A leucine on a helix of the yeast Ste50 protein sits at the heart of the starting antibody's grip, met by aromatic rings and a glutamate from VH. The surrounding site mixes hydrophobic and polar side chains, basic residues and an acidic loop. Every structure and outcome here is a computed view of the interface, with nothing measured at the bench.

Target: GSHMNNEDFSQWSVDDVITWCISTLEVEETDPLCQRLRENDIVGDLLPELCLQDCQDLCDGDLNKAIKFKILINKMRDSKLEWKD

Starting Fv: VH: EVQLQESGPSLVKPSQTLSLTCSVTGDSIDDNLWSWIRKFPGNKLEYMGYIFSDDETNYHPSLKSRISITRDTSKNQYYLQLNSVTTEDTATYYCARWVPDYWGQGTSVTVSS VL: DIVLTQSPATLSVTPGDSVSLSCRASQSVSKNLHWYQQKSHESPRLLIKYASELQSGIPSRFSGSGSGTDFTLSINSVETEDFGMYFCQQTRTNPLTFGGGTKLEIK

Computed backbone of the complex, before any changes:
């Protein structure tokens, strides 16, 4: 989608999530992560529910990429919770 | 500048628990993956495990029944607890930040009666 | 577990020689292979990350190459301060593992 800069990631479509990953993790759309996000319909609202193992599975076993991905998810989640205070 | 410093006992008796503290300055332990690594006599390194944000941990399978890594974010410290030690646990213990780009100075631990 | 086999176990050289140290992984780690130096009574120091990226502050005589299973650390014109142990480490898959090390010593 065209709203990847929306602070409310809980409204992100799968395409918004993928666009965010391409930008923030510097991966190509052909990266296994992007394919697996689409295959598993990982929308923005699901991102905070992913544990590190889920992230590793999405990254085709690449632990280093999974760690980077999970750190970014956690930062987004923490920012949203801070906003609700 | 990120700095890590190990502290704890240098001598532990067999069957006791080894407890070590890593104090971190120059970075927050909330934001990265924080490790314990040890070097045995004979220069063999073993990655013992890590603690990640949200307290997710991963431990070397050979240690899983005896190891615990925890943290206290208010003190910016993380901890190693290794139960039921034997002389085979004699090593220099390091704390380190992922990818281990910053290492503590290391602390030598001898397990002996 | 991914086993990292370093060779040779010991490499004896004269300062000024150029050398290469090998690390072979039992299965692909892609570029998730890092190189460390450890001198007597010191902590390990990261030299090369992600197979080929030189860590800030490390002299340019150090370089790394490889991907997948075969990796090389090269030192162009060894200096006396370079003698010590060298370890590779993979971070692709848990458990994270180190190689057995190569000792670089004066001939």
């Amino acid at each position: 989608g065209s709203h990847m800069n929306n602070e409310d990631f809980s409204q992100w479509s799968v395409d918004d999530v993928i666009t965010w990953c391409i930008s923030t993790l510097e991966v190509e759309e052909t990266d296994p992560l992007c394919q697996r996000l689409r295959e598993n319909d990982i929308v923005g609202d699901l991102l905070p529910e992913l544990c590190l193992q889920d992230c590793q599975d999405l990254c085709d076993g690449d632990l280093n990429k999974a760690i980077k991905f999970k750190i970014l998810i956690n930062k987004m989640r923490d920012s949203k919770l801070e906003w609700k205070d | 500048e990120v700095q890590l410093q190990e502290s704890g006992p240098s001598l532990v008796k067999p069957s006791q628990t080894l407890s070590l503290t890593c104090s971190v300055t120059g970075d927050s332990i909330d934001d990265n993956l924080w490790s314990w690594i040890r070097k045995f006599p004979g220069n063999k390194l073993e990655y013992m495990g890590y603690i990640f944000s949200d307290d997710e941990t991963n431990y070397h399978p050979s240690l899983k029944s005896r190891i615990s890594i925890t943290r206290d974010t208010s003190k910016n410290q993380y901890y190693l607890q290794l139960n039921s030690v034997t002389t085979e646990d004699t090593a220099t213990y390091y704390c380190a930040r992922w990818v281990p780009d910053y290492w503590g100075q290391g602390t030598s631990v001898t397990v002996s009666s | 577990d991914i086993v990292l086999t370093q060779s040779p176990a010991t490499l004896s050289v004269t300062p000024g020689d150029s050398v290469s140290l090998s690390c072979r992984a039992s299965q692909s780690v892609s570029k998730n292979l890092h190189w460390y130096q450890q001198k007597s009574h010191e902590s390990p120091r990261l030299l090369i990350k992600y197979a080929s990226e030189l860590q800030s502050g490390i002299p340019s005589r150090f370089s790394g190459s490889g991907s997948g299973t075969d990796f090389t650390l090269s030192i162009n014109s060894v200096e006396t301060e370079d003698f010590g142990m060298y370890f590779c480490q993979q971070t692709r898959t848990n458990p994270l593992t180190f190689g057995g090390g190569t000792k670089l010593e004066i001939k």

Numbering runs sequentially along each chain. Binder residues are marked VH or VL, and unmarked residues belong to the target.

## Step 1: VL 32

VL Asn32Phe, in CDR-L1, is a predicted improvement on the starting design. The asparagine hydrogen-bonds to Asn64, whereas the ring rests against loop residues Gly61 and Asp62. Glycine leaves its backbone exposed, which probably suits a flat side chain. The substitution is carried forward.

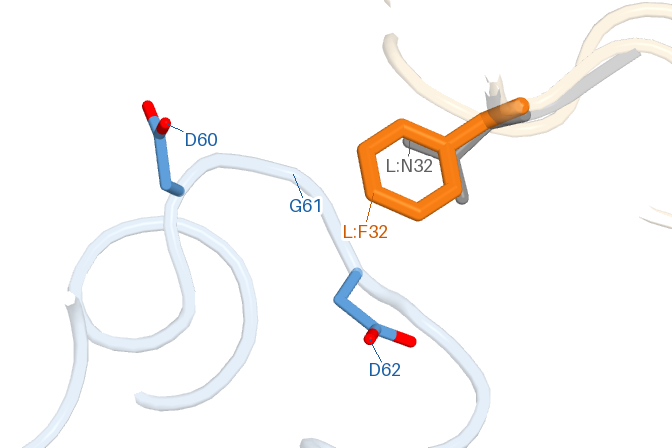
VL Asn32Phe beside Asp60, Gly61 and Asp62, with the old side chain in gray (overlaid on the new pose), the new in orange and target residues in blue. Here and below, any dashes link polar atoms that lie close in one sampled model; the discussion ignores those that don't recur across predictions.

## Step 2: VL 50

VL Tyr50Gln, in CDR-L2, is predicted to be neutral for binding. The tyrosine now only grazes Asn64, and the glutamine only grazes Asp62, so little seems to be at stake. The tyrosine stays.

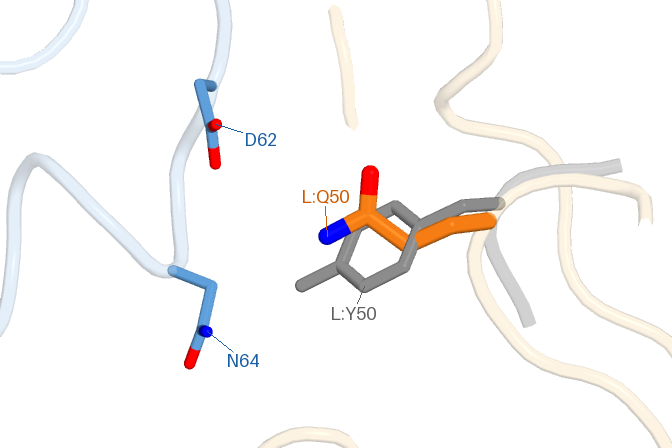
VL Tyr50Gln with Asp62 and Asn64.

## Step 3: VH 99 and VL 92

Applied to the best design so far, VH Val99Leu with VL Arg92Leu disfavors predicted binding. Neither side chain at VH 99, in CDR-H3, holds a steady contact. In CDR-L3, the arginine's salt bridge to Asp60 and hydrogen bonds to Asp60 and Gln56 disappear, and the leucine merely brushes Gln56 and Gly61. That loss is the likelier cause, though it is not isolated. Both are dropped.

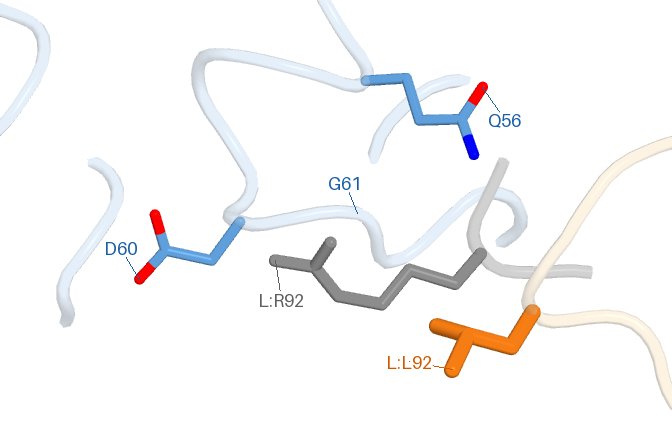
VL Arg92Leu with Gln56, Asp60 and Gly61.

## Step 4: VH 32, VH 98 and VL 50

With VH Asn32Ala, VH Trp98Asp and VL Tyr50Gln, modelled binding gets better. VH 32, in CDR-H1, skims Ile71 before and after. At VH 98, the aspartate keeps the tryptophan's contact with Ile67 but gives up Leu63 and Asn64, which VL Thr91 and VH Val99 respectively take up. VL Gln50 now hydrogen-bonds to Asp62, while VL Arg92 releases Asp60.

Removing the bulky ring may let its neighbors settle closer, but no single substitution can take the credit. All three are kept.

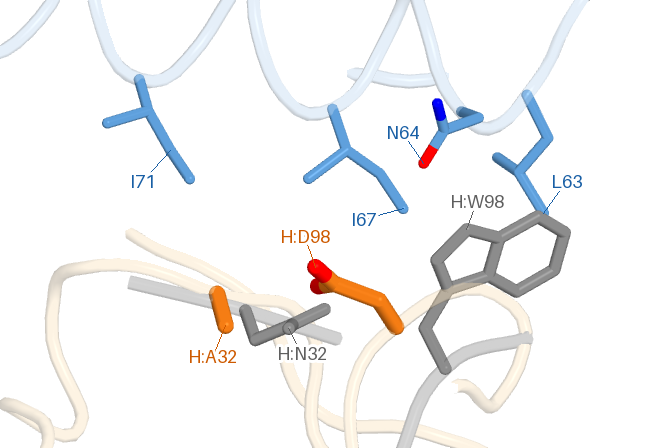
VH Trp98Asp and VH Asn32Ala with Leu63, Asn64, Ile67 and Ile71.

## Step 5: VL 50

Given VL Gln50Lys, the binder is expected to bind as before. A hydrogen bond to Asp62 becomes a salt bridge. Charge pairs near solvent often gain little, because both partners must shed water, and that may apply here. The glutamine stays.

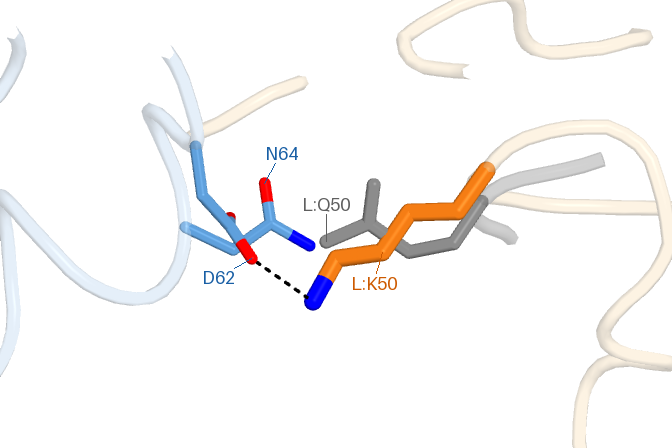
VL Gln50Lys with Asp62 and Asn64.

## Step 6: VH 50

VH Tyr50Trp, in CDR-H2, is predicted to leave the binder essentially unchanged. Either ring lies against Leu52, so the position appears to tolerate a larger aromatic, although VH Asp98 and VH Val99 lose their contacts with Ile67 and Asn64. The tyrosine is retained.

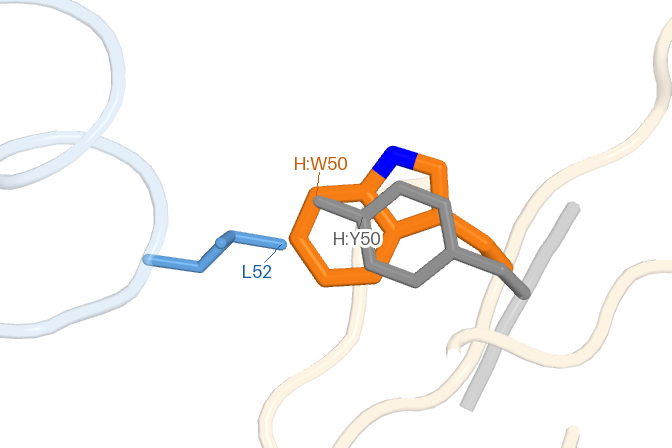
VH Tyr50Trp with Leu52.

## Step 7: VH 52, VH 56 and VL 92

VH Phe52Arg, VH Glu56Thr and VL Arg92Gly together are a large predicted regression. Beforehand, the CDR-H2 phenylalanine nestles among Leu52, Ile67, Lys70 and Ile71, the glutamate hydrogen-bonds to the Leu52 backbone, and the arginine meets Gln56 and Gly61. The variant cannot be placed reliably, so there are no new contacts to read or to assign blame with. None is kept.

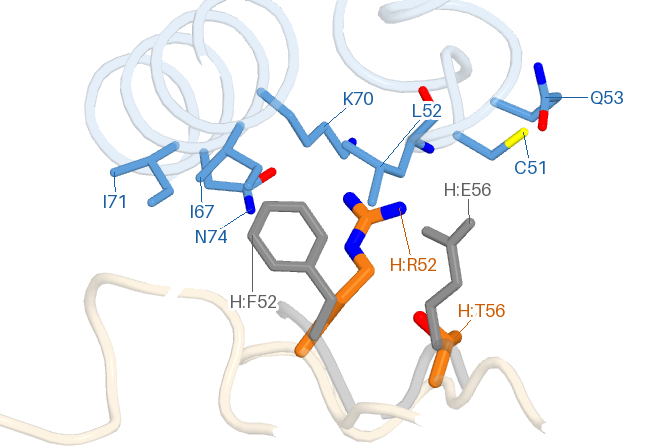
VH Phe52Arg and VH Glu56Thr laid onto the earlier pose, near Leu52, Ile67, Lys70 and Ile71.

## Step 8: VH 50, 52 and 54

The combination of VH Tyr50Phe, VH Phe52Tyr and VH Asp54Ala is strongly unfavorable for predicted binding. VH Phe50 still covers Leu52, but VH Tyr52 loses Ile67 and Ile71, and the alanine cannot replace the aspartate's salt bridge to Arg77. The binder shifts, pulling VH Glu56 off Leu52. The missing charge or a hydroxyl in hydrophobic surroundings could each contribute. All are discarded.

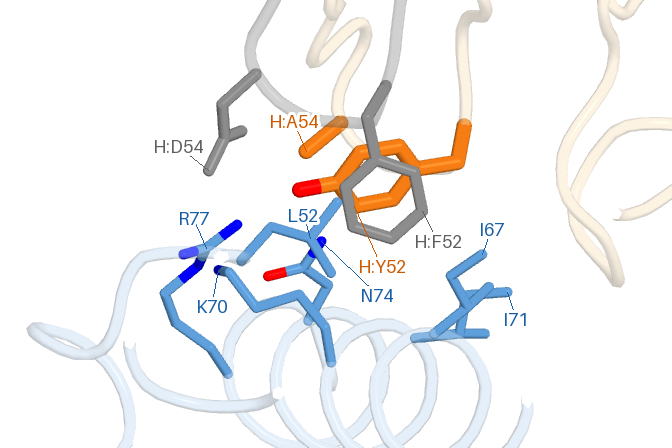
VH Phe52Tyr and VH Asp54Ala with Leu52, Ile67, Lys70, Ile71, Asn74 and Arg77.

## Step 9: VH 33 and 54

VH Leu33Val with VH Asp54Asn heavily disfavors modelled binding. The valine, in CDR-H1, keeps the leucine's contact with Ile67. Asparagine has aspartate's shape without its charge, and the Arg77 salt bridge fades to a glancing contact. As in step 8, this suggests the charge matters, though VH 54 is not changed alone. Neither is kept.

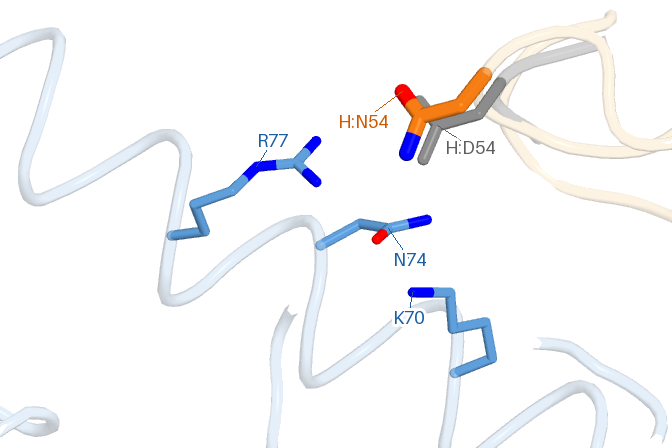
VH Asp54Asn with Lys70, Asn74 and Arg77.

## Step 10: VH 52 and 99

With VH Phe52Leu and VH Val99Leu, computed binding gets better. VH Leu52 holds on to Leu52 and Lys70 but lets go of Ile67 and Ile71, while VH 99 touches Asn64 as before. VH Asp54 and VH Glu56 both gain salt bridges to Lys70. The smaller side chain at VH 52 may give these acids access to the lysine, although the two substitutions are not separated. Both are carried forward.

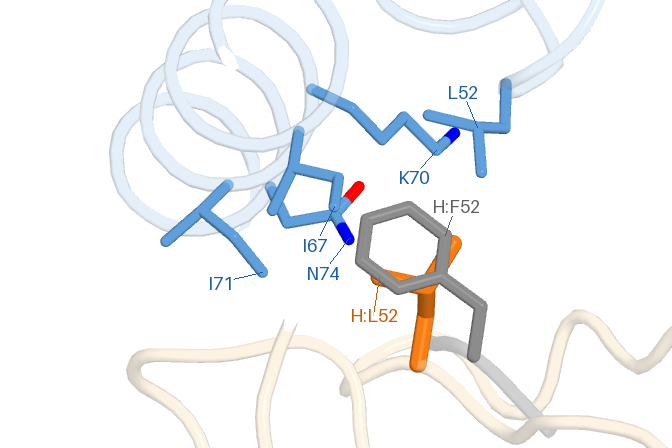
VH Phe52Leu with Leu52, Ile67, Lys70, Ile71 and Asn74.

## Step 11: VH 33, VH 52 and VL 32

Carrying VH Leu33Phe, VH Leu52Met and VL Phe32Leu, the binder is expected to bind far less readily. VH Phe33 reaches Asn64 as well as Ile67, the methionine leaves Leu52 for Ile67 and Ile71, and VL Leu32 loses Gly61. VH Tyr50 also leaves Leu52, and VH Asp54 loses Lys70 and sits near the like-charged Asp78. The extra packing apparently fails to offset these losses, and all three are dropped.

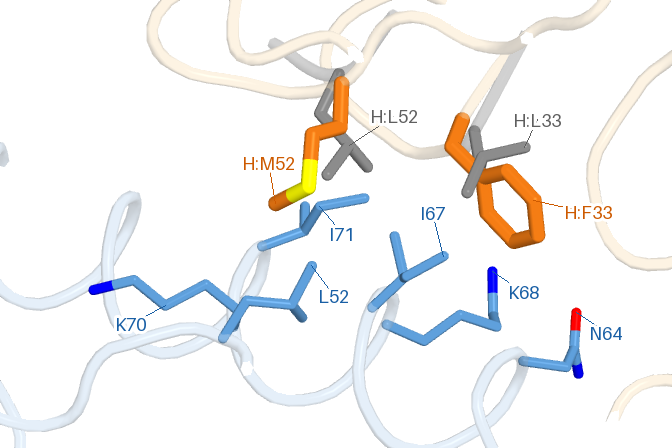
VH Leu52Met and VH Leu33Phe with Leu52, Asn64, Ile67, Lys70 and Ile71, the old binder overlaid on the new pose.

## Step 12: VH 52

VH Leu52Arg is predicted to make a much poorer binder. The leucine sits against Leu52 and Lys70, whereas the arginine variant has no dependable placement, as in step 7. A positive charge probably fits badly between a hydrophobic side chain and a lysine. The leucine stays.

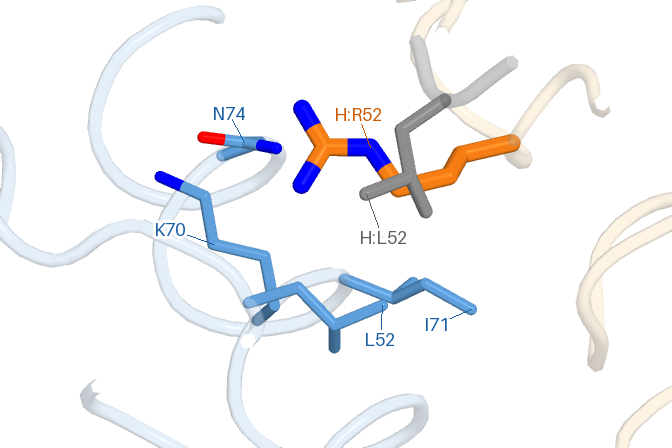
VH Leu52Arg with Leu52, Lys70, Ile71 and Asn74.

## Step 13: VH 56 and 99

VH Glu56Lys with VH Leu99Val is a predicted regression from the best design so far. The glutamate touches Cys51 and Leu52, hydrogen-bonds to the Leu52 backbone and pairs with Lys70. The lysine makes no lasting contact, and the VH Asp54 bridge to Arg77 goes too. Since VH 99 meets Asn64 either way, losing the glutamate is the likelier cause. Neither is kept.

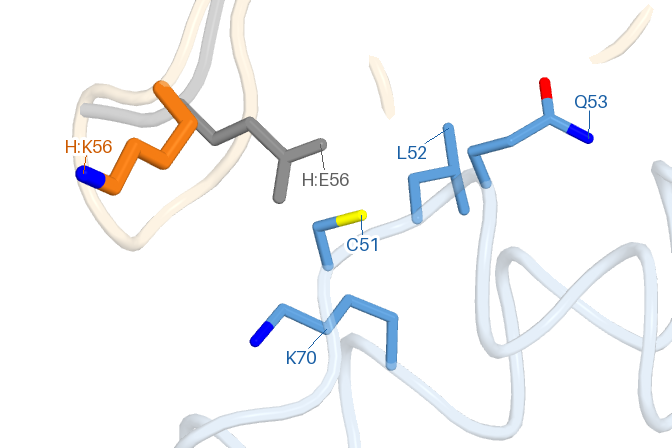
VH Glu56Lys with Cys51, Leu52, Gln53 and Lys70.

## Step 14: VH 56

VH Glu56Thr alone is highly unfavorable for predicted binding. Short and uncharged, threonine loses the glutamate's contacts and only brushes Asn74. The binder shifts, and VH Tyr50 and VH Leu52 come off Leu52, which new VL salt bridges to Asp57 and Asp60 do not make up for. The glutamate seems to anchor CDR-H2 and is retained. The contacts do not clearly explain why this costs more than step 13.

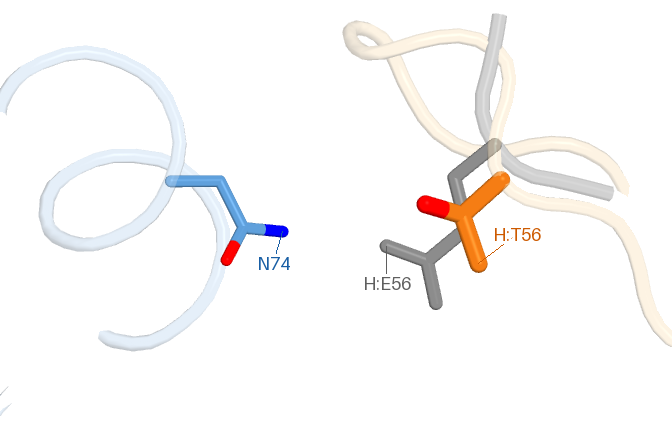
VH Glu56Thr with Asn74, the old binder overlaid on the new pose.

## Step 15: VL 50

VL Gln50Tyr is neutral for modelled binding. The tyrosine keeps the hydrogen bond to Asp62 and adds packing there, while VH Leu99 loses Asn64. The glutamine stays.

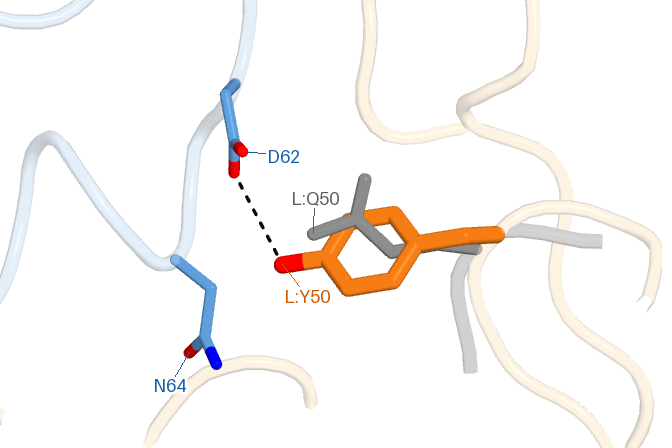
VL Gln50Tyr with Asp62 and Asn64.

## What the target wants

The best design overall comes from step 10 and is predicted to bind far better than the start, with a confidently modelled interface. It carries Asn32Ala, Phe52Leu, Trp98Asp and Val99Leu in VH, and Asn32Phe and Tyr50Gln in VL.

Final Fv: VH: EVQLQESGPSLVKPSQTLSLTCSVTGDSIDDALWSWIRKFPGNKLEYMGYILSDDETNYHPSLKSRISITRDTSKNQYYLQLNSVTTEDTATYYCARDLPDYWGQGTSVTVSS VL: DIVLTQSPATLSVTPGDSVSLSCRASQSVSKFLHWYQQKSHESPRLLIKQASELQSGIPSRFSGSGSGTDFTLSINSVETEDFGMYFCQQTRTNPLTFGGGTKLEIK

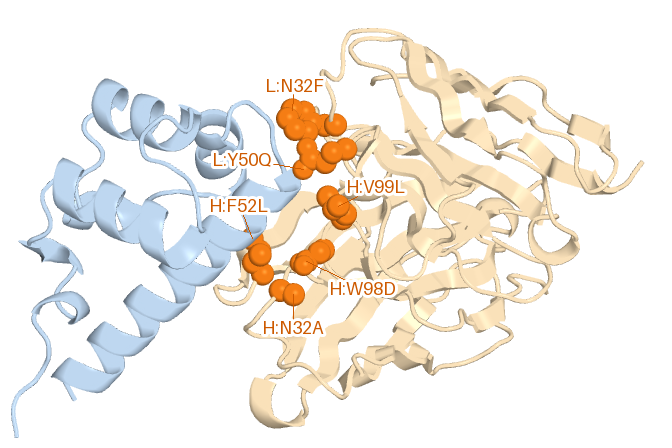
The final complex, with the target pale blue, the binder pale orange and side chains that differ from the start as orange spheres.

The predictions favor a CDR-H2 that covers Leu52 and offers acids to Lys70 and Arg77. That means an aromatic at VH 50, a hydrophobic residue such as leucine at VH 52, aspartate at VH 54 and glutamate at VH 56. Around this core, they favor phenylalanine at VL 32 against Gly61 and Asp62 and, less certainly, leucine at VH 33 on Ile67 and arginine at VL 92 beside Gln56 and Gly61. VL 50 accepts tyrosine, glutamine or lysine, and VH 98 does not need tryptophan.

They argue against arginine at VH 52, removing either CDR-H2 acid, and gaining contacts elsewhere at the expense of Leu52.